A binder for the DUF1905 domain-containing protein from Actinomycetota faced a site of mixed chemistry. Its strands and loops present aromatic rings and prolines alongside lysines and small polar side chains. Covering nonpolar surface releases water and generally favors association, but covering a polar group is costly unless it finds a new partner.

Target sequence: MDRYTVTAEVWLHPGEAGWHFVTLPSQVADQVRARNEGSGKPFGSVPARIELGGSAWSTSLFPDSKRDTYLVPIKAQVRGREGIEDGDEVTLTIVLR

Starting binder, a helical minibinder of 80 residues: MSEEEKDEEELKRVVKEFIEAAKRGRSIEEIKELLEEIFDKFMRKVAGRNPKIREKVWSIYMLLWIAIEEYEDEEEEEEQ

Predicted starting complex, target first:
Amino acid sequence: MDRYTVTAEVWLHPGEAGWHFVTLPSQVADQVRARNEGSGKPFGSVPARIELGGSAWSTSLFPDSKRDTYLVPIKAQVRGREGIEDGDEVTLTIVLR
Amino acid sequence: MSEEEKDEEELKRVVKEFIEAAKRGRSIEEIKELLEEIFDKFMRKVAGRNPKIREKVWSIYMLLWIAIEEYEDEEEEEEQ
């Protein structure tokens, strides 16, 4: 099972209402990209389960080709439960599906 | 008509196609698959030659995907 633990800053996407993301560190992004290479998913998004605090949910990791990384959306329901705001540092576990 | 203008017009049609297909009583899983299928096909068509439209397509795809997941979560919450 491919599991990755990341500690990163949550940031609010400029110009978008309420979208919050975590950017994967380059080493983790490289591992995700290598594993995803065989999946054949359109767009290159990667299905994943995310664990953060007491919350767990399914989402996709969205490629950011300009930065050669992936973005993890942190949805409003989770932010409300975990008390997360723009600028907070969080530790999350990514389980690739 | 320029190629950029043709791509913008086709993107509008792609978005309309998705919306109309999504309205036809599909499950959340089917809507996510449809989103990926429709937008991937268009992206492959334009990816190498129109970086401006590529960014627009990516942004719309992300917006729609996240909105679908937030809708799914609202249903889960109501079940509790």
């Amino acid at each position: 099972m491919d599991r990755y633990t990341v500690t990163a800053e949550v940031w609010l996407h400029p110009g978008e209402a309420g979208w919050h993301f975590v950017t994967l560190p380059s080493q983790v992004a490289d591992q995700v990209r290598a594993r995803n290479e065989g999946s054949g998913k359109p767009f290159g998004s990667v299905p994943a389960r995310i664990e953060l605090g007491g919350s767990a949910w399914s989402t996709s990791l969205f490629p950011d080709s300009k930065r050669d990384t992936y973005l993890v959306p942190i949805k409003a329901q989770v932010r409300g439960r975990e008390g997360i705001e723009d600028g907070d540092e969080v530790t999350l576990t990514i389980v690739l599906r | 008509m320029s190629e950029e203008e043709k791509d913008e017009e086709e993107l509008k049609r792609v978005v309309k196609e998705f919306i109309e297909a999504a309205k036809r009583g599909r499950s959340i899983e089917e809507i996510k698959e449809l989103l990926e299928e429709i937008f991937d096909k268009f992206m492959r068509k334009v990816a190498g030659r129109n970086p401006k439209i590529r960014e627009k397509v990516w942004s719309i795809y992300m917006l729609l995907w996240i909105a679908i997941e937030e809708y799914e979560d609202e249903e889960e919450e109501e079940e509790q």

All structures and outcomes described here are a model's predictions, plausible but untested by experiment. Each candidate was made by replacing binder residues in the reference, meaning the best design up to that point, and was compared with it. The first reference was the starting binder, which could not be placed on the target with confidence.

## Candidate 1

With E36D and F39A, both in helix 2, the candidate scored level with the reference. Shortening an acid and removing an aromatic ring left the binder's placement as uncertain as before, and neither replacement was kept.

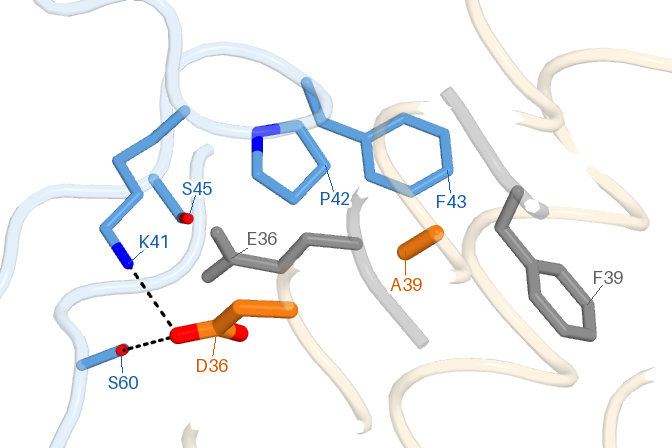
E36D and F39A near target Lys41, Pro42 and Phe43, with old side chains in gray, new ones in orange and target residues in blue. Only one of the repeated predictions is pictured each time, with dashes for its possible hydrogen bonds; the description keeps to bonds found in a majority of the models.

## Candidate 2

E36K and M43Y in helix 2, together with Y61L and W65L in helix 3, gave what was expected to be a weaker binder. The set reversed a charge, added one aromatic side chain and removed two. Neither design had a dependable position on the target, so contacts could not explain the decline.

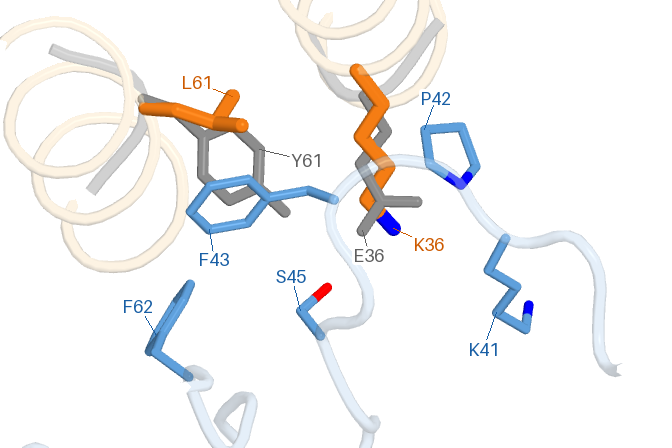
Y61L and E36K near target Lys41, Pro42, Phe43 and Phe62.

## Candidate 3

The pair F39D and E69D scored below the reference. An acid took the place of a hydrophobic ring in helix 2, and an acid in helix 3 became shorter. Again no reliable interface emerged, and the starting binder stayed in place.

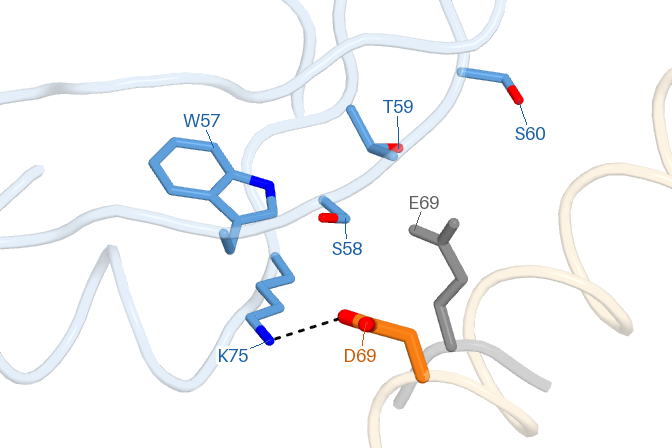
E69D near target Ser58, Thr59 and Lys75.

## Candidate 4

Combining D40F, M43A, M62I and L63D lowered the predicted binding strength. Helix 2 exchanged an acid for a ring and lost a methionine, while helix 3 gained a branched side chain and an acid. With the complex still ill defined, no one replacement could be blamed.

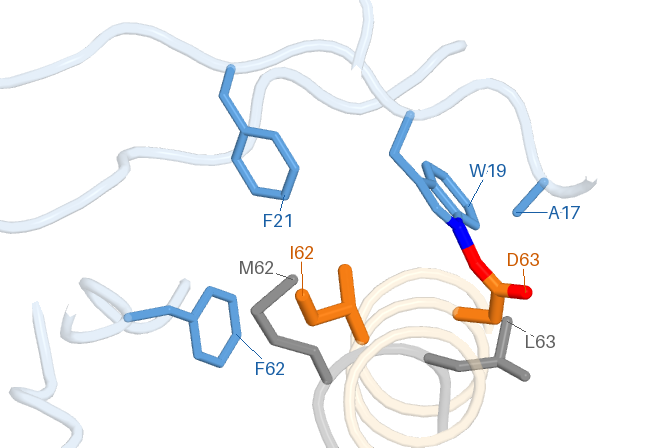
M62I and L63D near target Trp19, Phe21 and Phe62.

## Candidate 5

V57A and E77F left the predicted binding about unchanged. Trimming a valine in helix 3 and placing a ring near its end did not settle the binder on the target, and both were set aside.

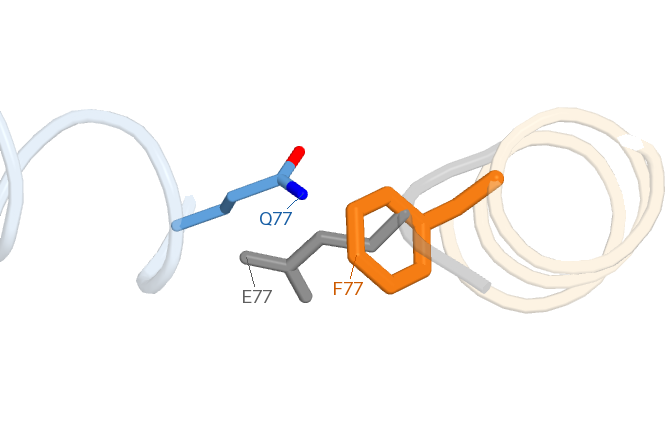
E77F near target Gln77.

## Candidate 6

A candidate carrying F39Y and W58Y scored much like the reference. Both positions stayed aromatic and acquired a hydroxyl group. The binding arrangement remained unresolved, and the reference did not change.

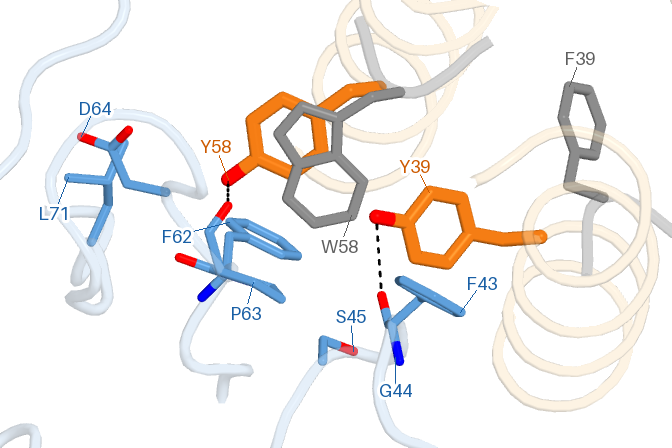
W58Y and F39Y near target Phe43, Phe62 and Pro63.

## Candidate 7

With E36D, D40L, W58K and I66L, the design was expected to be a stronger binder, and it became the reference. The model could now place it with confidence. In helix 2, Asp36 formed a salt bridge with target Lys41, and both Asp36 and Leu40 rested against target Pro42. In helix 3, Lys58 lay against target Phe43, while Leu66 met target Trp19, Phe21 and Pro73.

The chemistry was plausible: leucine suits nonpolar rings, and lysine can lay its hydrocarbon stem on a ring while keeping its charge exposed. The credit belonged to the set, however, and E36D had brought no gain when paired with F39A in candidate 1.

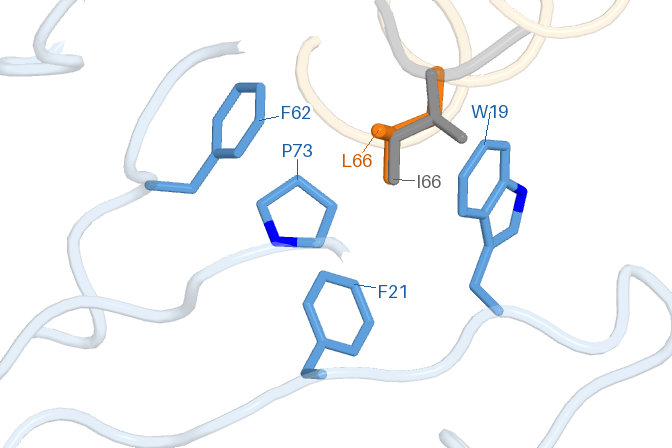
I66L near target Trp19, Phe21, Phe62 and Pro73.

## Candidate 8

A67G and E77R made no appreciable difference to the prediction and were not retained. The binder's Ala67 had only grazed target Trp19, and its Glu77 had hydrogen bonded to target Gln77. Neither new residue held a steady contact, and binder Asp73 also lost its packing against that glutamine. These interactions therefore seemed dispensable.

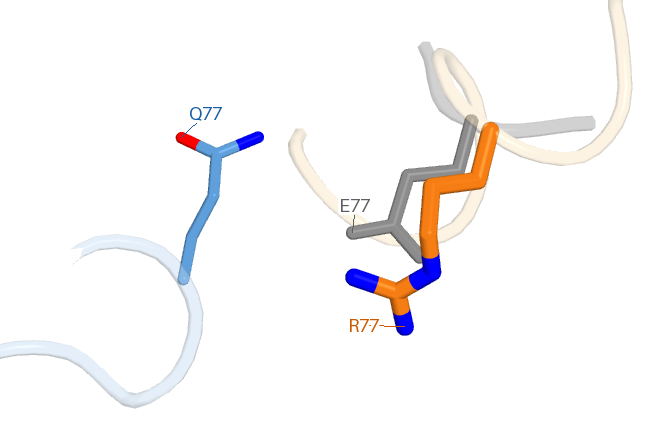
E77R near target Gln77.

## Candidate 9

The replacements L66N and D73L scored below the reference, and the binder's placement became uncertain again. Leu66 had covered target Trp19, Phe21 and Pro73, while Asp73 had paired with target Lys75 and leaned on target Gln77. A polar amide probably suited the nonpolar patch poorly, and leucine could not form the salt bridge. Either mismatch, or both, could have caused the decline.

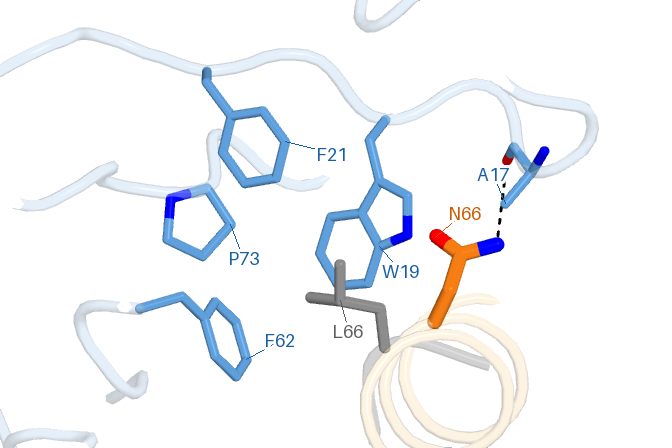
L66N near target Trp19, Phe21 and Pro73.

## Candidate 10

On its own, E69L scored on a par with the reference. Glu69 had just brushed target Ser58, whereas leucine settled against target Lys75. Elsewhere, binder Phe39 lost contact with target Phe43. The new packing brought no net benefit, so glutamate stayed.

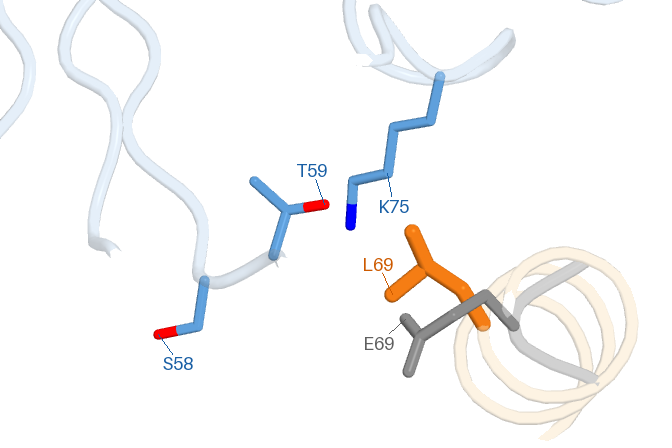
E69L near target Ser58, Thr59 and Lys75.

## Candidate 11

M62Y was expected to give a weaker binder. The flexible Met62 had fitted against target Phe21 and Phe62, but with tyrosine the model no longer found a trustworthy arrangement. A rigid, hydroxyl-bearing ring may have been too bulky or too polar for this spot, despite its aromatic neighbors.

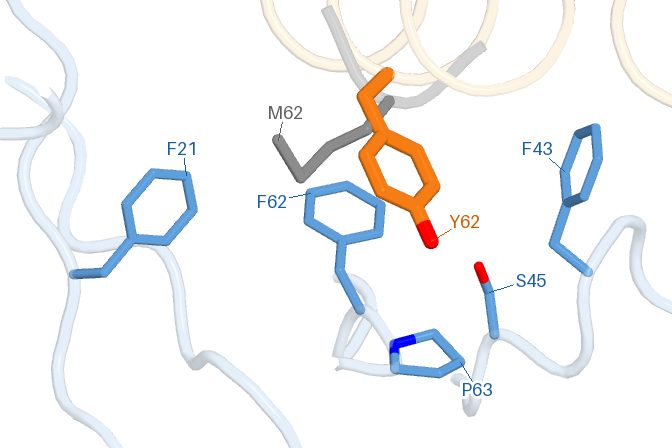
M62Y near target Phe21, Phe43 and Phe62.

## Candidate 12

The single replacement M43A scored above the reference and was carried forward. Alanine still touched target Phe43, as methionine had, and binder Phe39 gained a contact with target Pro42. The smaller side chain may have let helix 2 sit more comfortably against this loop. The same replacement had been part of the lower-scoring candidate 4, but with three others and before any interface was defined.

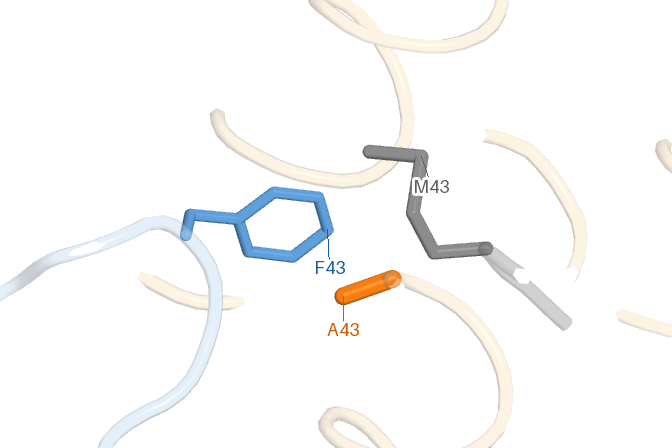
M43A near target Phe43.

## Candidate 13

Together, M62I and E69Q were expected to make a much stronger binder, which became the new reference. Ile62 kept methionine's contact with target Phe62 but not with target Phe21. Gln69 lightly touched target Ser58 and Lys75, as glutamate had, and now Thr59 as well. Binder Lys58 lost a hydrogen bond to target Ser65, and binder Leu66 lost contact with target Phe62.

These contacts did not explain so large a gain. Isoleucine's more restricted shape might have helped, as might removing a charge beside the target's strand, but neither replacement was tested alone.

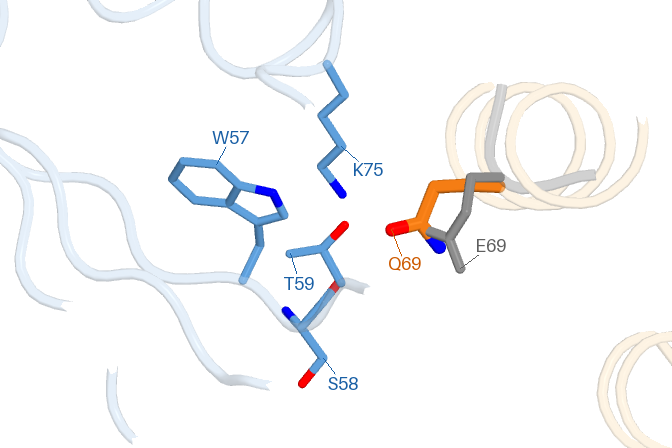
E69Q near target Ser58, Thr59 and Lys75.

## Candidate 14

Four replacements in helix 3, V57W, K58V, Y61V and I62M, scored far below the reference. The binder no longer had a dependable placement. Val57, Lys58 and Tyr61 had all touched target Phe43, with Tyr61 also reaching target Pro42 and Phe62. Lys58 had hydrogen bonded to the backbone of target Pro63, and Ile62 had met target Phe62. Every new residue was hydrophobic, which suggested that shape and reach mattered here as well as nonpolar character.

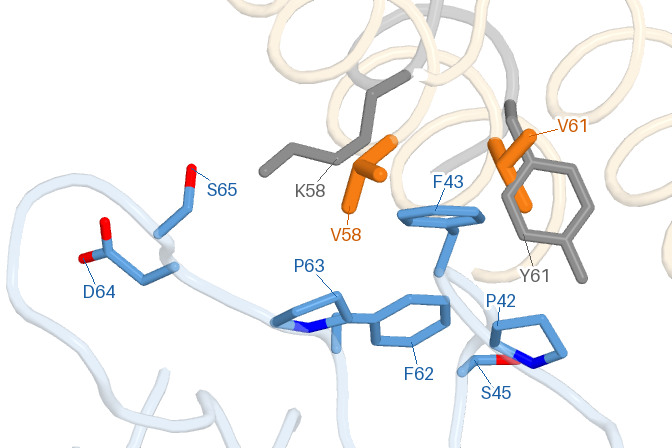
K58V and Y61V near target Pro42, Phe43, Phe62 and Pro63.

## Candidate 15

After A21K, the predicted binding was essentially the same. This helix 1 position made no steady contact with the target as either alanine or lysine. Binder Leu40 lost its contact with target Lys41 at no evident cost, and the reference stood.

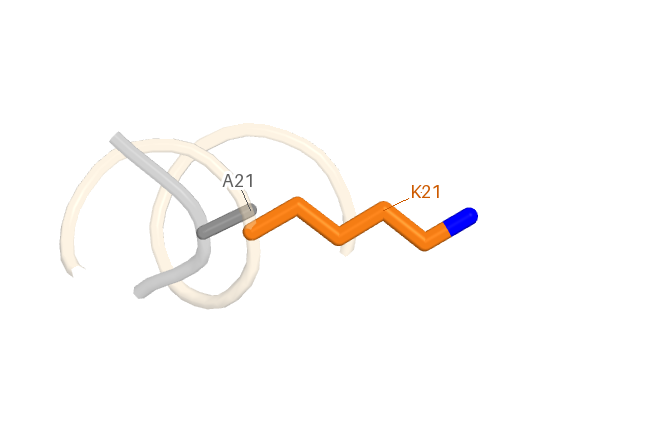
A21K, with no target residue close enough to be drawn.

## Candidate 16

S59G with D73N yielded a binder expected to be weaker. Position 59 had no steady target contact before or after. Asn73 still lay against target Lys75 and Gln77, but a hydrogen bond to the lysine replaced the salt bridge. Binder Gln69 and Glu70 gained hydrogen bonds to the backbone of target Ser58 and Ala76, respectively, without offsetting the decline. The lost charge pairing was one possible cause, and glycine's tendency to loosen a helix was another.

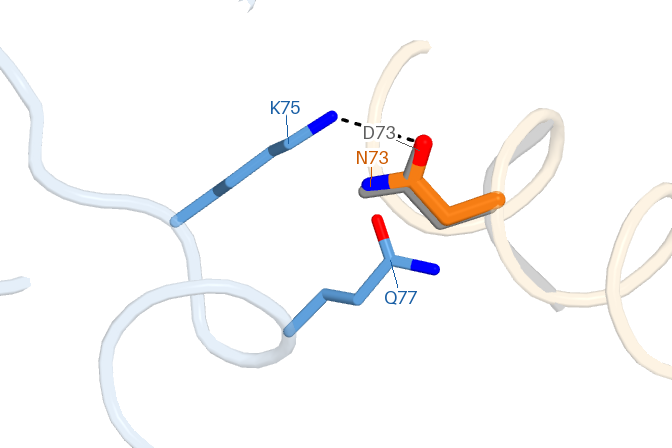
D73N near target Lys75 and Gln77.

## Candidate 17

With D36S alone, the design fell far below the reference. Asp36 had paired with target Lys41 and rested on target Pro42, whereas serine formed no salt bridge and only skimmed the proline. Binder Leu40 lost target Gly40 and Lys41, and binder Phe39 shifted from target Pro42 to Phe43. The aspartate apparently helped hold this whole stretch of helix 2 against the loop.

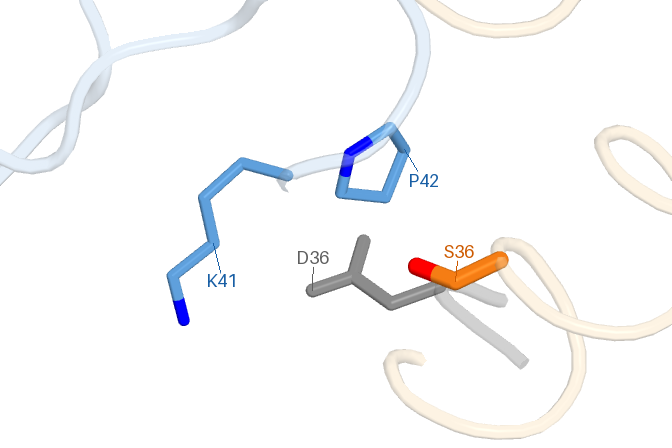
D36S near target Lys41 and Pro42.

## Candidate 18

The combination of D36E, I62V, E70D and E77A was expected to be a far weaker binder. Glu36 still touched target Pro42, but the salt bridge to target Lys41 disappeared. As with serine, binder Phe39 lost target Pro42, and binder Leu40 lost target Gly40 and Lys41. Val62 and Asp70 preserved contacts with target Phe62 and Trp19, respectively, while Ala77 gave up the hydrogen bond to target Gln77.

The resemblance to candidate 17 suggested that length mattered at position 36 as well as charge, although the other replacements could have contributed.

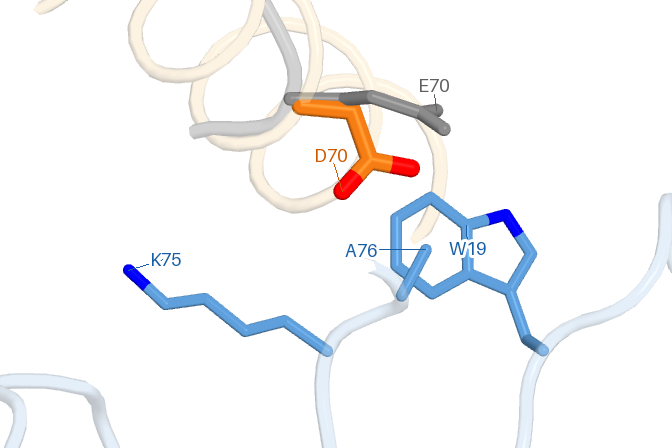
E70D near target Trp19, Lys75 and Ala76.

## Candidate 19

E70Y and E77G scored below the reference. Tyr70 lay against target Trp19, as glutamate had. Gly77 only grazed target Gln77 and lost the hydrogen bond, although binder Asp73 gained a backbone hydrogen bond to that glutamine. Candidate 8 had lost the Glu77 bond without penalty, so the contacts offered no clear explanation. The bulkier ring, the glycine or the removal of two acids might have been responsible.

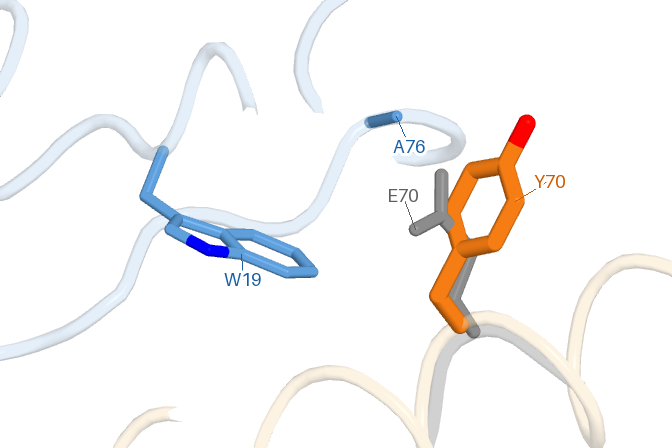
E70Y near target Trp19 and Ala76.

## What the predictions favored

Candidate 13 was the best design overall. It carried E36D, D40L, M43A, W58K, M62I, I66L and E69Q, scored far above the starting binder, and had a confidently modelled interface.

Final binder: MSEEEKDEEELKRVVKEFIEAAKRGRSIEEIKELLDEIFLKFARKVAGRNPKIREKVKSIYILLWLAIQEYEDEEEEEEQ

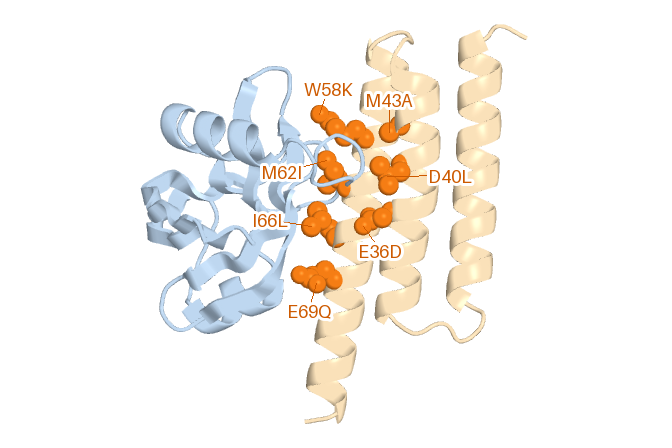
The whole final complex, with the target in pale blue, the binder in pale orange and side chains that differ from the start as orange spheres.

On helix 2, the predictions favored a short acid, Asp36, paired with target Lys41. Beside it, binder Phe39 and Leu40 covered target Pro42, and a small Ala43 faced target Phe43. Positions 36 and 43 had the most direct support, because each was changed alone.

On helix 3, they favored a fitted, largely nonpolar face. Binder Val57, Lys58 and Tyr61 gathered around target Phe43, with the lysine also bonding to the backbone of target Pro63. Binder Tyr61, Ile62 and Trp65 met target Phe62, and the tryptophan extended over target Thr59 and Ser60. Binder Leu66 covered target Trp19 and Pro73. Farther along, the preferred design had a neutral Gln69, Glu70 against target Trp19, and Asp73 paired with target Lys75, though these choices were supported only in combination. Binder positions 21, 67 and 77 appeared more tolerant.

The predictions argued most directly against serine at binder position 36, tyrosine at 62 and a return to methionine at 43. Less certainly, they disfavored a longer acid at 36, a polar residue at 66, an uncharged one at 73 and wholesale reshaping of positions 57, 58, 61 and 62. Overall, they favored nonpolar side chains sized to the target's rings, flanked by acids that could reach its two lysines.